# Side-chain swaps in a nanobody against an Oxalobacteraceae restriction endonuclease

Target, a restriction endonuclease from Oxalobacteraceae (possibly a single domain): MSLKKLRQLRRQAFEKQNHLCYYCKLPMWEQDQQQFARGQGVPARLVKYGRCTAEHLVARKDGGRDLPENIVAACLWCNASRHRGRQHCAPDPTAYKTRVSQLVGQGIWHPVIASKLARALT

Starting nanobody (both chains numbered sequentially, without an antibody scheme): QVQLVESGGGLVQPGGSLRLSCAASGFTDPPFAMGWYRQAPGKQRELVARFDILSGIIYADSVKGRFTISGDNAKNTVYLQMNSLKPEDTAVYYCNAETMNDENYRGFIHYWGQGTQVTVSS

This is the structural model for those sequences.
Amino acid sequence: MSLKKLRQLRRQAFEKQNHLCYYCKLPMWEQDQQQFARGQGVPARLVKYGRCTAEHLVARKDGGRDLPENIVAACLWCNASRHRGRQHCAPDPTAYKTRVSQLVGQGIWHPVIASKLARALT
Amino acid sequence: QVQLVESGGGLVQPGGSLRLSCAASGFTDPPFAMGWYRQAPGKQRELVARFDILSGIIYADSVKGRFTISGDNAKNTVYLQMNSLKPEDTAVYYCNAETMNDENYRGFIHYWGQGTQVTVSS
Repeated sequence: MSLKKLRQLRRQAFEKQNHLCYYCKLPMWEQDQQQFARGQGVPARLVKYGRCTAEHLVARKDGGRDLPENIVAACLWCNASRHRGRQHCAPDPTAYKTRVSQLVGQGIWHPVIASKLARALT
Repeated sequence: QVQLVESGGGLVQPGGSLRLSCAASGFTDPPFAMGWYRQAPGKQRELVARFDILSGIIYADSVKGRFTISGDNAKNTVYLQMNSLKPEDTAVYYCNAETMNDENYRGFIHYWGQGTQVTVSS
């Protein structure tokens, strides 16, 4: 029940967002990763990071529900990175979106466009 | 597969300097974060210095101004420059890398080196 509803909400958000990630604004894919890799010129090893996922703006562990106002489409990289488990709460979605946009503009956020970790350290 | 090898530890007098190196190999995905932790006898492992691509560089308060984390992209290596060393800096120093779980995405994985001993004494 909840999985089917969540996939429907993700699909609706994906279409509303013109197939672009809510946070980084890069193109996403749902099912055909090889077609996406060819179409976007993305190396096969990196294509997984562009997979469309259901993103809870308020995380489930913080009481977020599977509702249209709480579900956006985000790429695997942005979704996983926001909910990385070092802290009790995920970053505020608005602050995170702003920070991700800044990093994308610097070319150091998403593996599809960013180089290695050491680039960010120099 | 993934391997982290620390070097550069040793015995040094108070006020001295050491430079630790962590050679990284076997990564198929770029790490989200890399850093240094330390563990003194009878104490818990603690963060020393860490870089991640979202938050930037973070230092433990006890080492700020004395230690500097850096990287060399050409050598796939992360460094810890330790200046003004004190006896309380005596510990085993561990390199850590944090990456997204590649196979079935279930979060982030930490990889640890074997450690290098740093001893600060007269």

All structures and effects on binding were computed, and none has been tested by experiment.

## Contacts with target Lys48, Leu117 and Arg86

The first design carried D102E in CDR3, where the binder's Asp102 formed a salt bridge with target Lys48. The variant's predicted engagement with the target faded sharply, and it could not be placed reliably in a complex. Glutamate keeps the charge but adds a methylene group, so the extra length may have fitted poorly, though no contacts were available to confirm this.

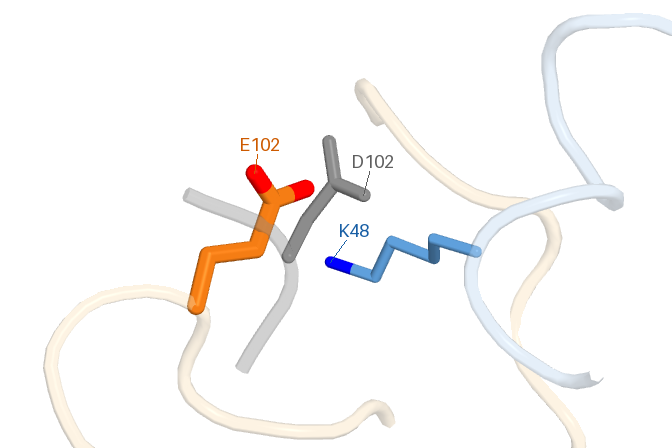
The D102E swap beside target Lys48, with the old side chain in gray, the new one in orange and target residues in blue. The close-ups each come from a single predicted structure, whose polar contacts are dashed; some don't hold up in repeat predictions, and the text doesn't count them.

F51T replaced a CDR2 phenylalanine that lay against target Leu117, Ala120 and Leu121. Per the model, the swap probably impaired recognition severely. No dependable binding mode emerged. A small, polar, β-branched residue may have removed hydrophobic bulk needed at that patch or within the nanobody itself.

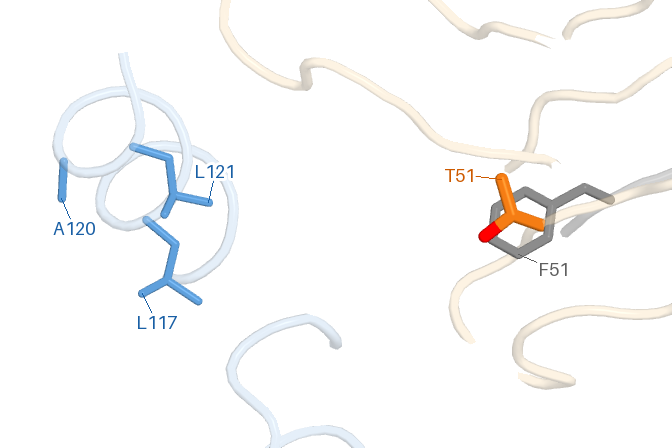
The F51T swap with target Leu117, Ala120 and Leu121.

D102S/G107D altered two CDR3 positions: Asp102, paired with target Lys48, and Gly107, which had no persistent partner. The pair appeared favorable to predicted binding and became the baseline. Ser102 held Lys48 through a hydrogen bond, and Asp107 formed a salt bridge with target Arg86. The binder's Arg106 also gained a hydrogen bond to target Asn79 and a contact with His83. Reaching a further basic residue while retaining Lys48 plausibly explained the gain, but neither swap was tested alone.

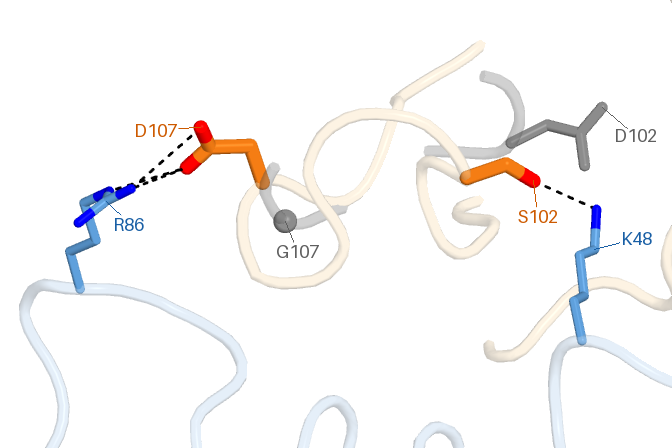
The D102S/G107D swaps with target Lys48 and Arg86.

## The surface around target Trp77, Arg84 and Trp109

E98D shortened a CDR3 glutamate that both rested against target Arg84 and formed a salt bridge with it. The swap pushed predicted binding downward and was dropped. Asp98 kept the salt bridge but lost the packing, suggesting that the reach of the side chain mattered as well as its charge.

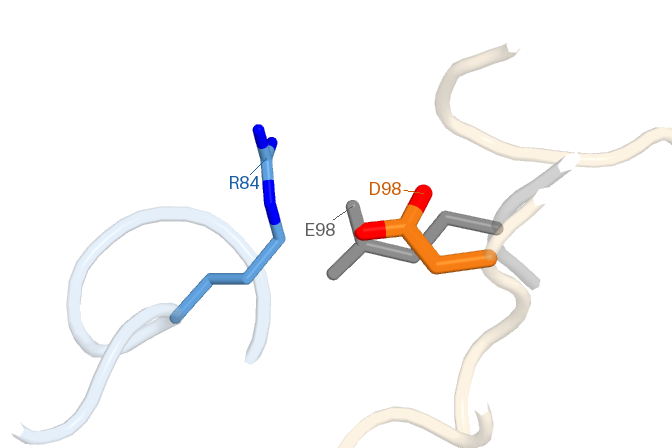
The E98D swap beside target Arg84.

D29F/S102D replaced Asp29 in CDR1, which had a salt bridge to target Lys48 and a hydrogen bond to Tyr49, and restored aspartate in place of Ser102, also bonded to Lys48. The computed verdict was much worse binding, and the baseline stood. The nanobody shifted on the target, with Phe29 against Tyr49, Trp77 and Pro111, and Asp102 taking over the polar bonds to Lys48 and Tyr49. Binder Ile53 gained a backbone hydrogen bond to target Arg99, but Pro30 lost target Pro111, Glu98 lost its packing against Arg84, and Arg106 lost Asn79. The bulky ring may have displaced the binder, although the two swaps could not be separated.

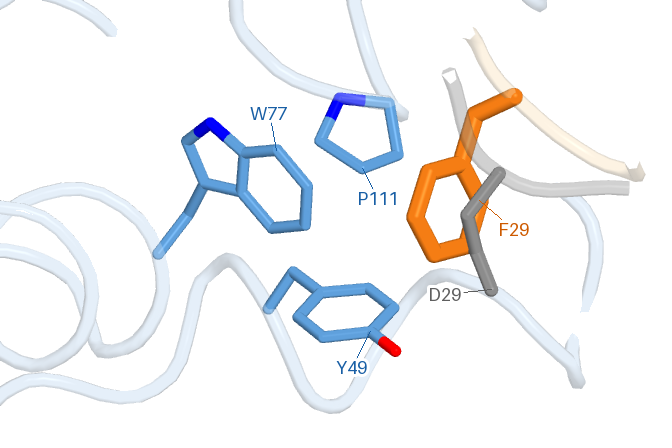
The D29F swap with target Tyr49, Trp77 and Pro111, the old binder overlaid on the new pose.

L54K changed a CDR2 leucine that sat against target Tyr96 and Trp109 and made a backbone hydrogen bond to Arg99. The change was predicted to hurt binding badly, leaving no credible complex. A positive charge was probably ill suited to an aromatic site with target arginines nearby.

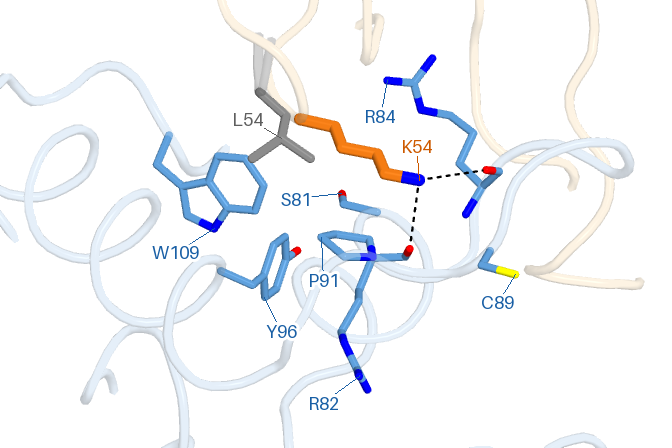
The L54K swap with target Ser81, Arg82, Arg84, Cys89, Pro91, Tyr96 and Trp109.

A33S/F108D combined a swap at Ala33, which had no regular target contact, with one at Phe108 in CDR3, which touched target Ala80 and Arg84. The variant's modeled engagement likely weakened, and it was set aside. Ser33 found no partner, while Asp108 stayed against Arg84 and added a salt bridge but lost Ala80. Binder Phe32 lost target Ser81 and Trp109, and Arg50 no longer sat near the like-charged Arg84. The better charge pairing apparently failed to offset the lost aromatic packing, though Ser33 may have contributed.

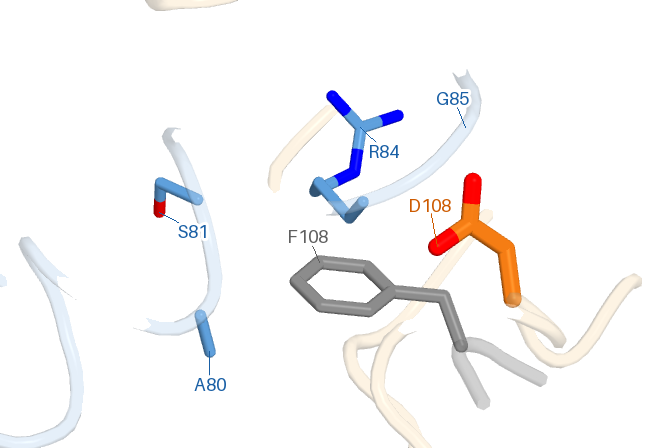
The F108D swap with target Ala80, Ser81, Arg84 and Gly85.

D29N/L54F neutralized Asp29, the partner of target Lys48 and Tyr49, and enlarged Leu54, which contacted Tyr96, Trp109 and Arg99. In the model, recognition was probably impaired to a large degree, and the pair was rejected. The binder's position could not be resolved. Asparagine cannot form the Lys48 salt bridge, which offered one explanation, but a cost from Phe54 could not be excluded.

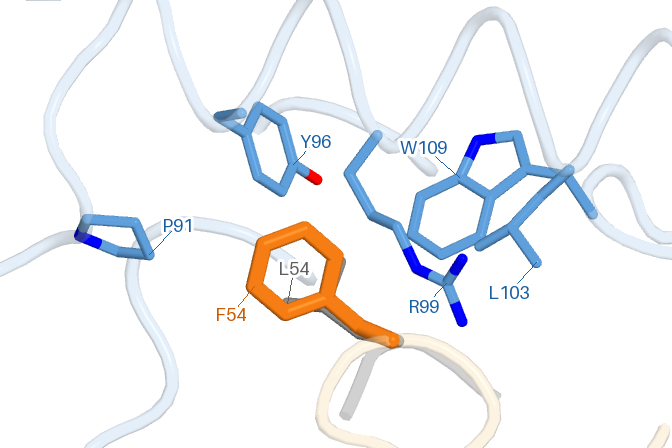
The L54F swap with target Pro91, Tyr96, Arg99, Leu103 and Trp109.

## The target helix from Leu76 to His83

Y105N/R106H altered two CDR3 neighbors: Tyr105 touched target Leu76, and Arg106 was hydrogen-bonded to Asn79 and lay against His83. The pair seemed inconsequential for predicted binding and was not adopted. Asn105 still reached Leu76, whereas His106 lost the hydrogen bond and only grazed His83. Neither the tyrosine ring nor the arginine's contacts therefore appeared essential.

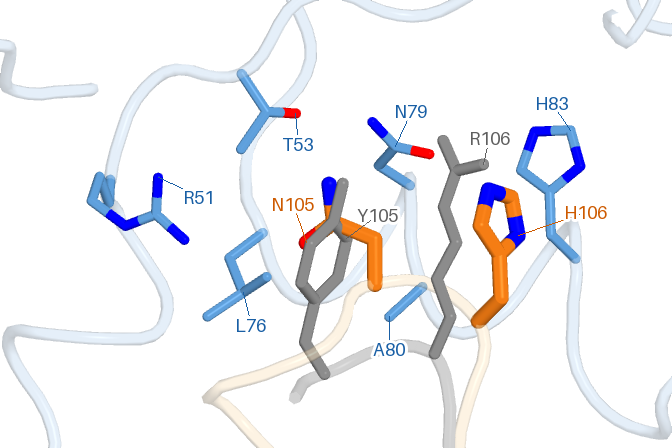
The Y105N/R106H swaps with target Arg51, Thr53, Leu76, Asn79, Ala80 and His83.

F32Y/F108W exchanged two aromatic residues. Phe32 in CDR1 contacted target Trp77, Ser81, Arg84 and Trp109, and Phe108 contacted Ala80 and Arg84. The swaps moved computed binding upward and entered the baseline together. Tyr32 kept all its partners except Trp109, Trp108 added Ser81, and binder Arg106 lost its bond to target Asn79. Larger rings with polar groups may have better covered this partly polar surface, where an arginine can lie flat against an aromatic face. The individual contributions remained unknown.

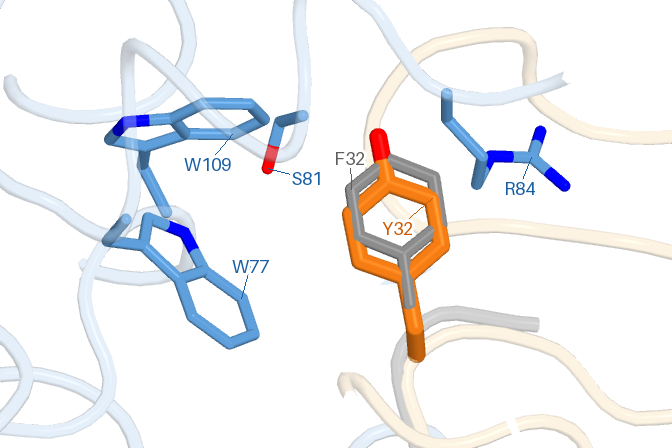
The F32Y swap with target Trp77, Ser81, Arg84 and Trp109.

## CDR1, CDR2 and adjoining CDR3 positions

P31I replaced a CDR1 proline that only brushed target Leu117. The modeled verdict was improved binding, and the swap was carried forward. Ile31 itself had no lasting target contact. However, binder Pro30 gained contacts with target Leu46 and Tyr49, and Asp52 settled against Arg84, while Ile53 lost Trp77. The benefit was probably indirect, with removal of one of two consecutive prolines letting the loop seat differently.

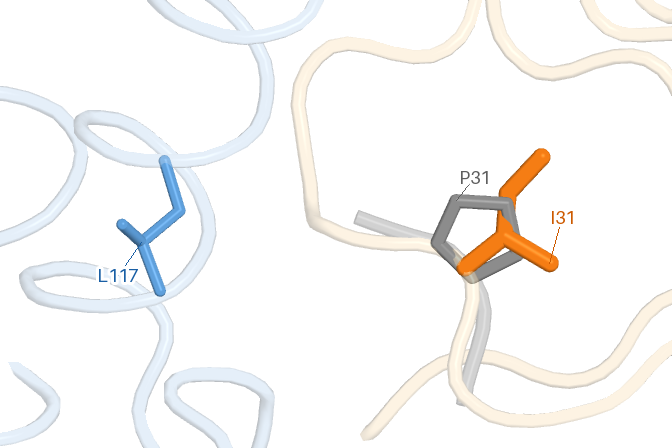
The P31I swap beside target Leu117.

L54Y/T99V changed Leu54, still in contact with target Tyr96, Trp109 and Arg99, and Thr99 in CDR3, which had no consistent partner. The change was predicted to be neutral for binding, so the baseline was retained. Tyr54 preserved the leucine's interactions and added packing against target Pro91 and Arg99, while Val99 stayed unengaged and binder Asp52 lost its packing against Arg84. Position 54 evidently had room for a ring, which made Asp29 the likelier source of the earlier D29N/L54F loss.

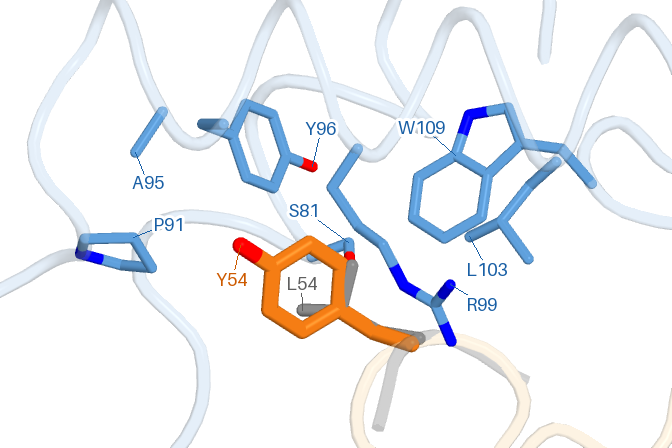
The L54Y swap with target Ser81, Pro91, Ala95, Tyr96, Arg99, Leu103 and Trp109.

Y32N/M100P replaced Tyr32, which lay against target Trp77, Ser81 and Arg84 and by now hydrogen-bonded to Ser81, and Met100 in CDR3, which touched Tyr49, Trp77 and Ala80. The variant's predicted engagement fell steeply, and it was discarded. Asn32 made only glancing contact with Arg84 and Leu117, and Pro100 lost Ala80. Binder Pro30 lost target Leu46 and Asp52 lost its Arg84 packing, although Arg106 regained Asn79 and Trp108 reached Trp77. Shrinking two central side chains probably left the interface underfilled, and proline may also have constrained CDR3.

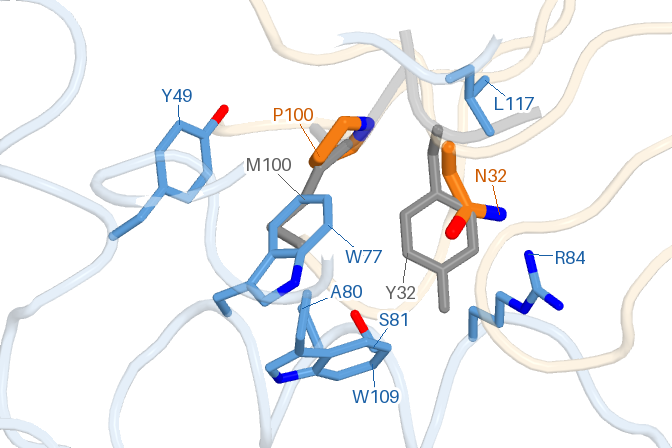
The Y32N/M100P swaps with target Tyr49, Trp77, Ala80, Ser81, Arg84, Trp109 and Leu117.

F51L/S55E involved two CDR2 residues, neither of which contacted the target consistently in this baseline. According to the model, recognition probably remained intact, and the baseline was unchanged. Leu51 made no stable contact and Glu55 only skimmed target Arg84, while binder Asp52 lost its Arg84 packing and Asp107 its salt bridge to Arg86. Tolerance of leucine, set against the earlier loss with threonine, suggested that position 51 needed hydrophobic bulk more than a ring, though the baselines differed.

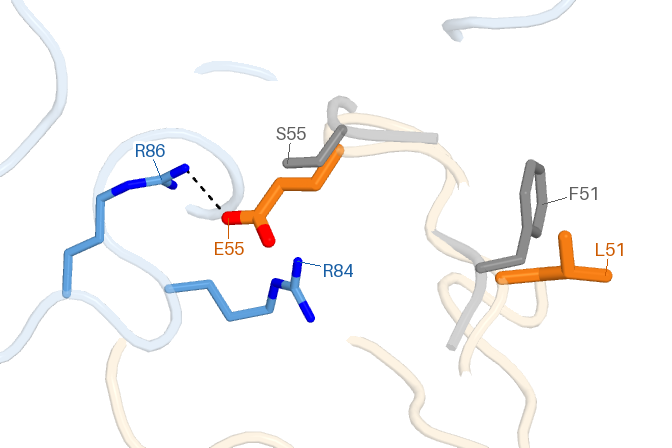
The F51L/S55E swaps with target Arg84 and Arg86.

L54Y was then made alone, again replacing the leucine that met target Tyr96, Trp109 and Arg99. It appeared to make little difference to predicted binding and was not kept. As before, Tyr54 added packing against Pro91 and Arg99, and binder Asp52 lost its packing against Arg84. The gain and loss may have canceled, and the matching result implied that T99V had done little.

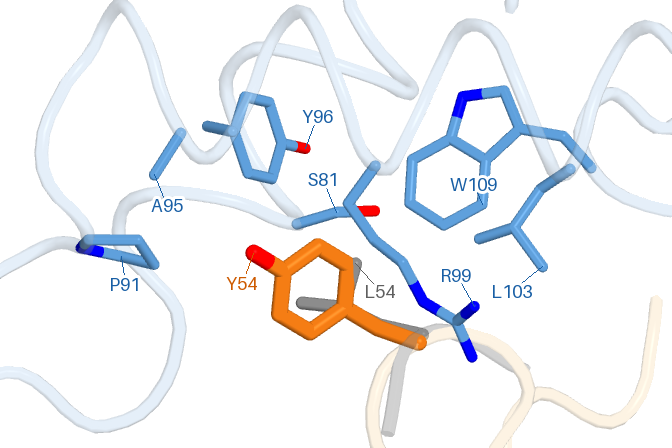
The L54Y swap with target Ser81, Pro91, Ala95, Tyr96, Arg99, Leu103 and Trp109.

## The complete interface

The best design carried P31I/F32Y/D102S/G107D/F108W. It was predicted to bind far better than the starting nanobody, and its interface was modeled with confidence.

Final nanobody: QVQLVESGGGLVQPGGSLRLSCAASGFTDPIYAMGWYRQAPGKQRELVARFDILSGIIYADSVKGRFTISGDNAKNTVYLQMNSLKPEDTAVYYCNAETMNSENYRDWIHYWGQGTQVTVSS

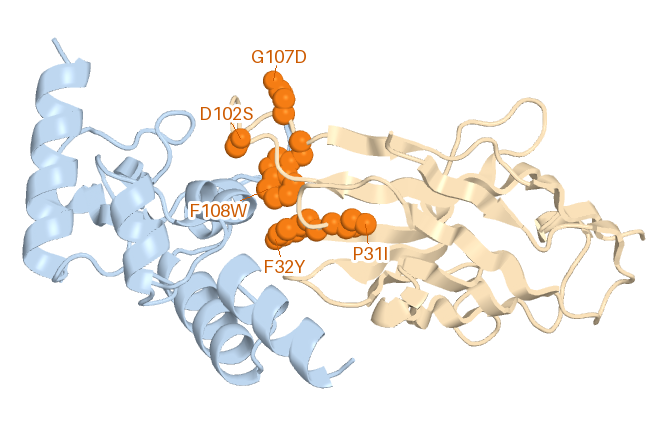
The whole final complex, with the target in pale blue, the binder in pale orange and side chains that differ from the start as orange spheres.

The predictions favored large aromatic and hydrophobic side chains over the target surface formed by Tyr49, Trp77, Ala80, Ser81 and Arg84, supplied by binder Tyr32, Met100 and Trp108. Around these they favored acids facing the target's basic residues: Asp29 at Lys48, Asp52 and the longer Glu98 at Arg84, and Asp107 at Arg86, although that last bridge was lost in one design without evident cost. Target Tyr96 and Trp109 accepted leucine or tyrosine at binder position 54. Serine suited position 102, and isoleucine in place of Pro31 appeared to help Pro30 reach target Leu46 and Tyr49. Positions 105 and 106 seemed tolerant.

The predictions disfavored lysine at 54, threonine at 51, glutamate at 102 and aspartate at 98. On evidence from paired swaps only, they also argued against removing the acid at 29, shrinking residues 32 and 100, or trading the ring at 108 for a charge.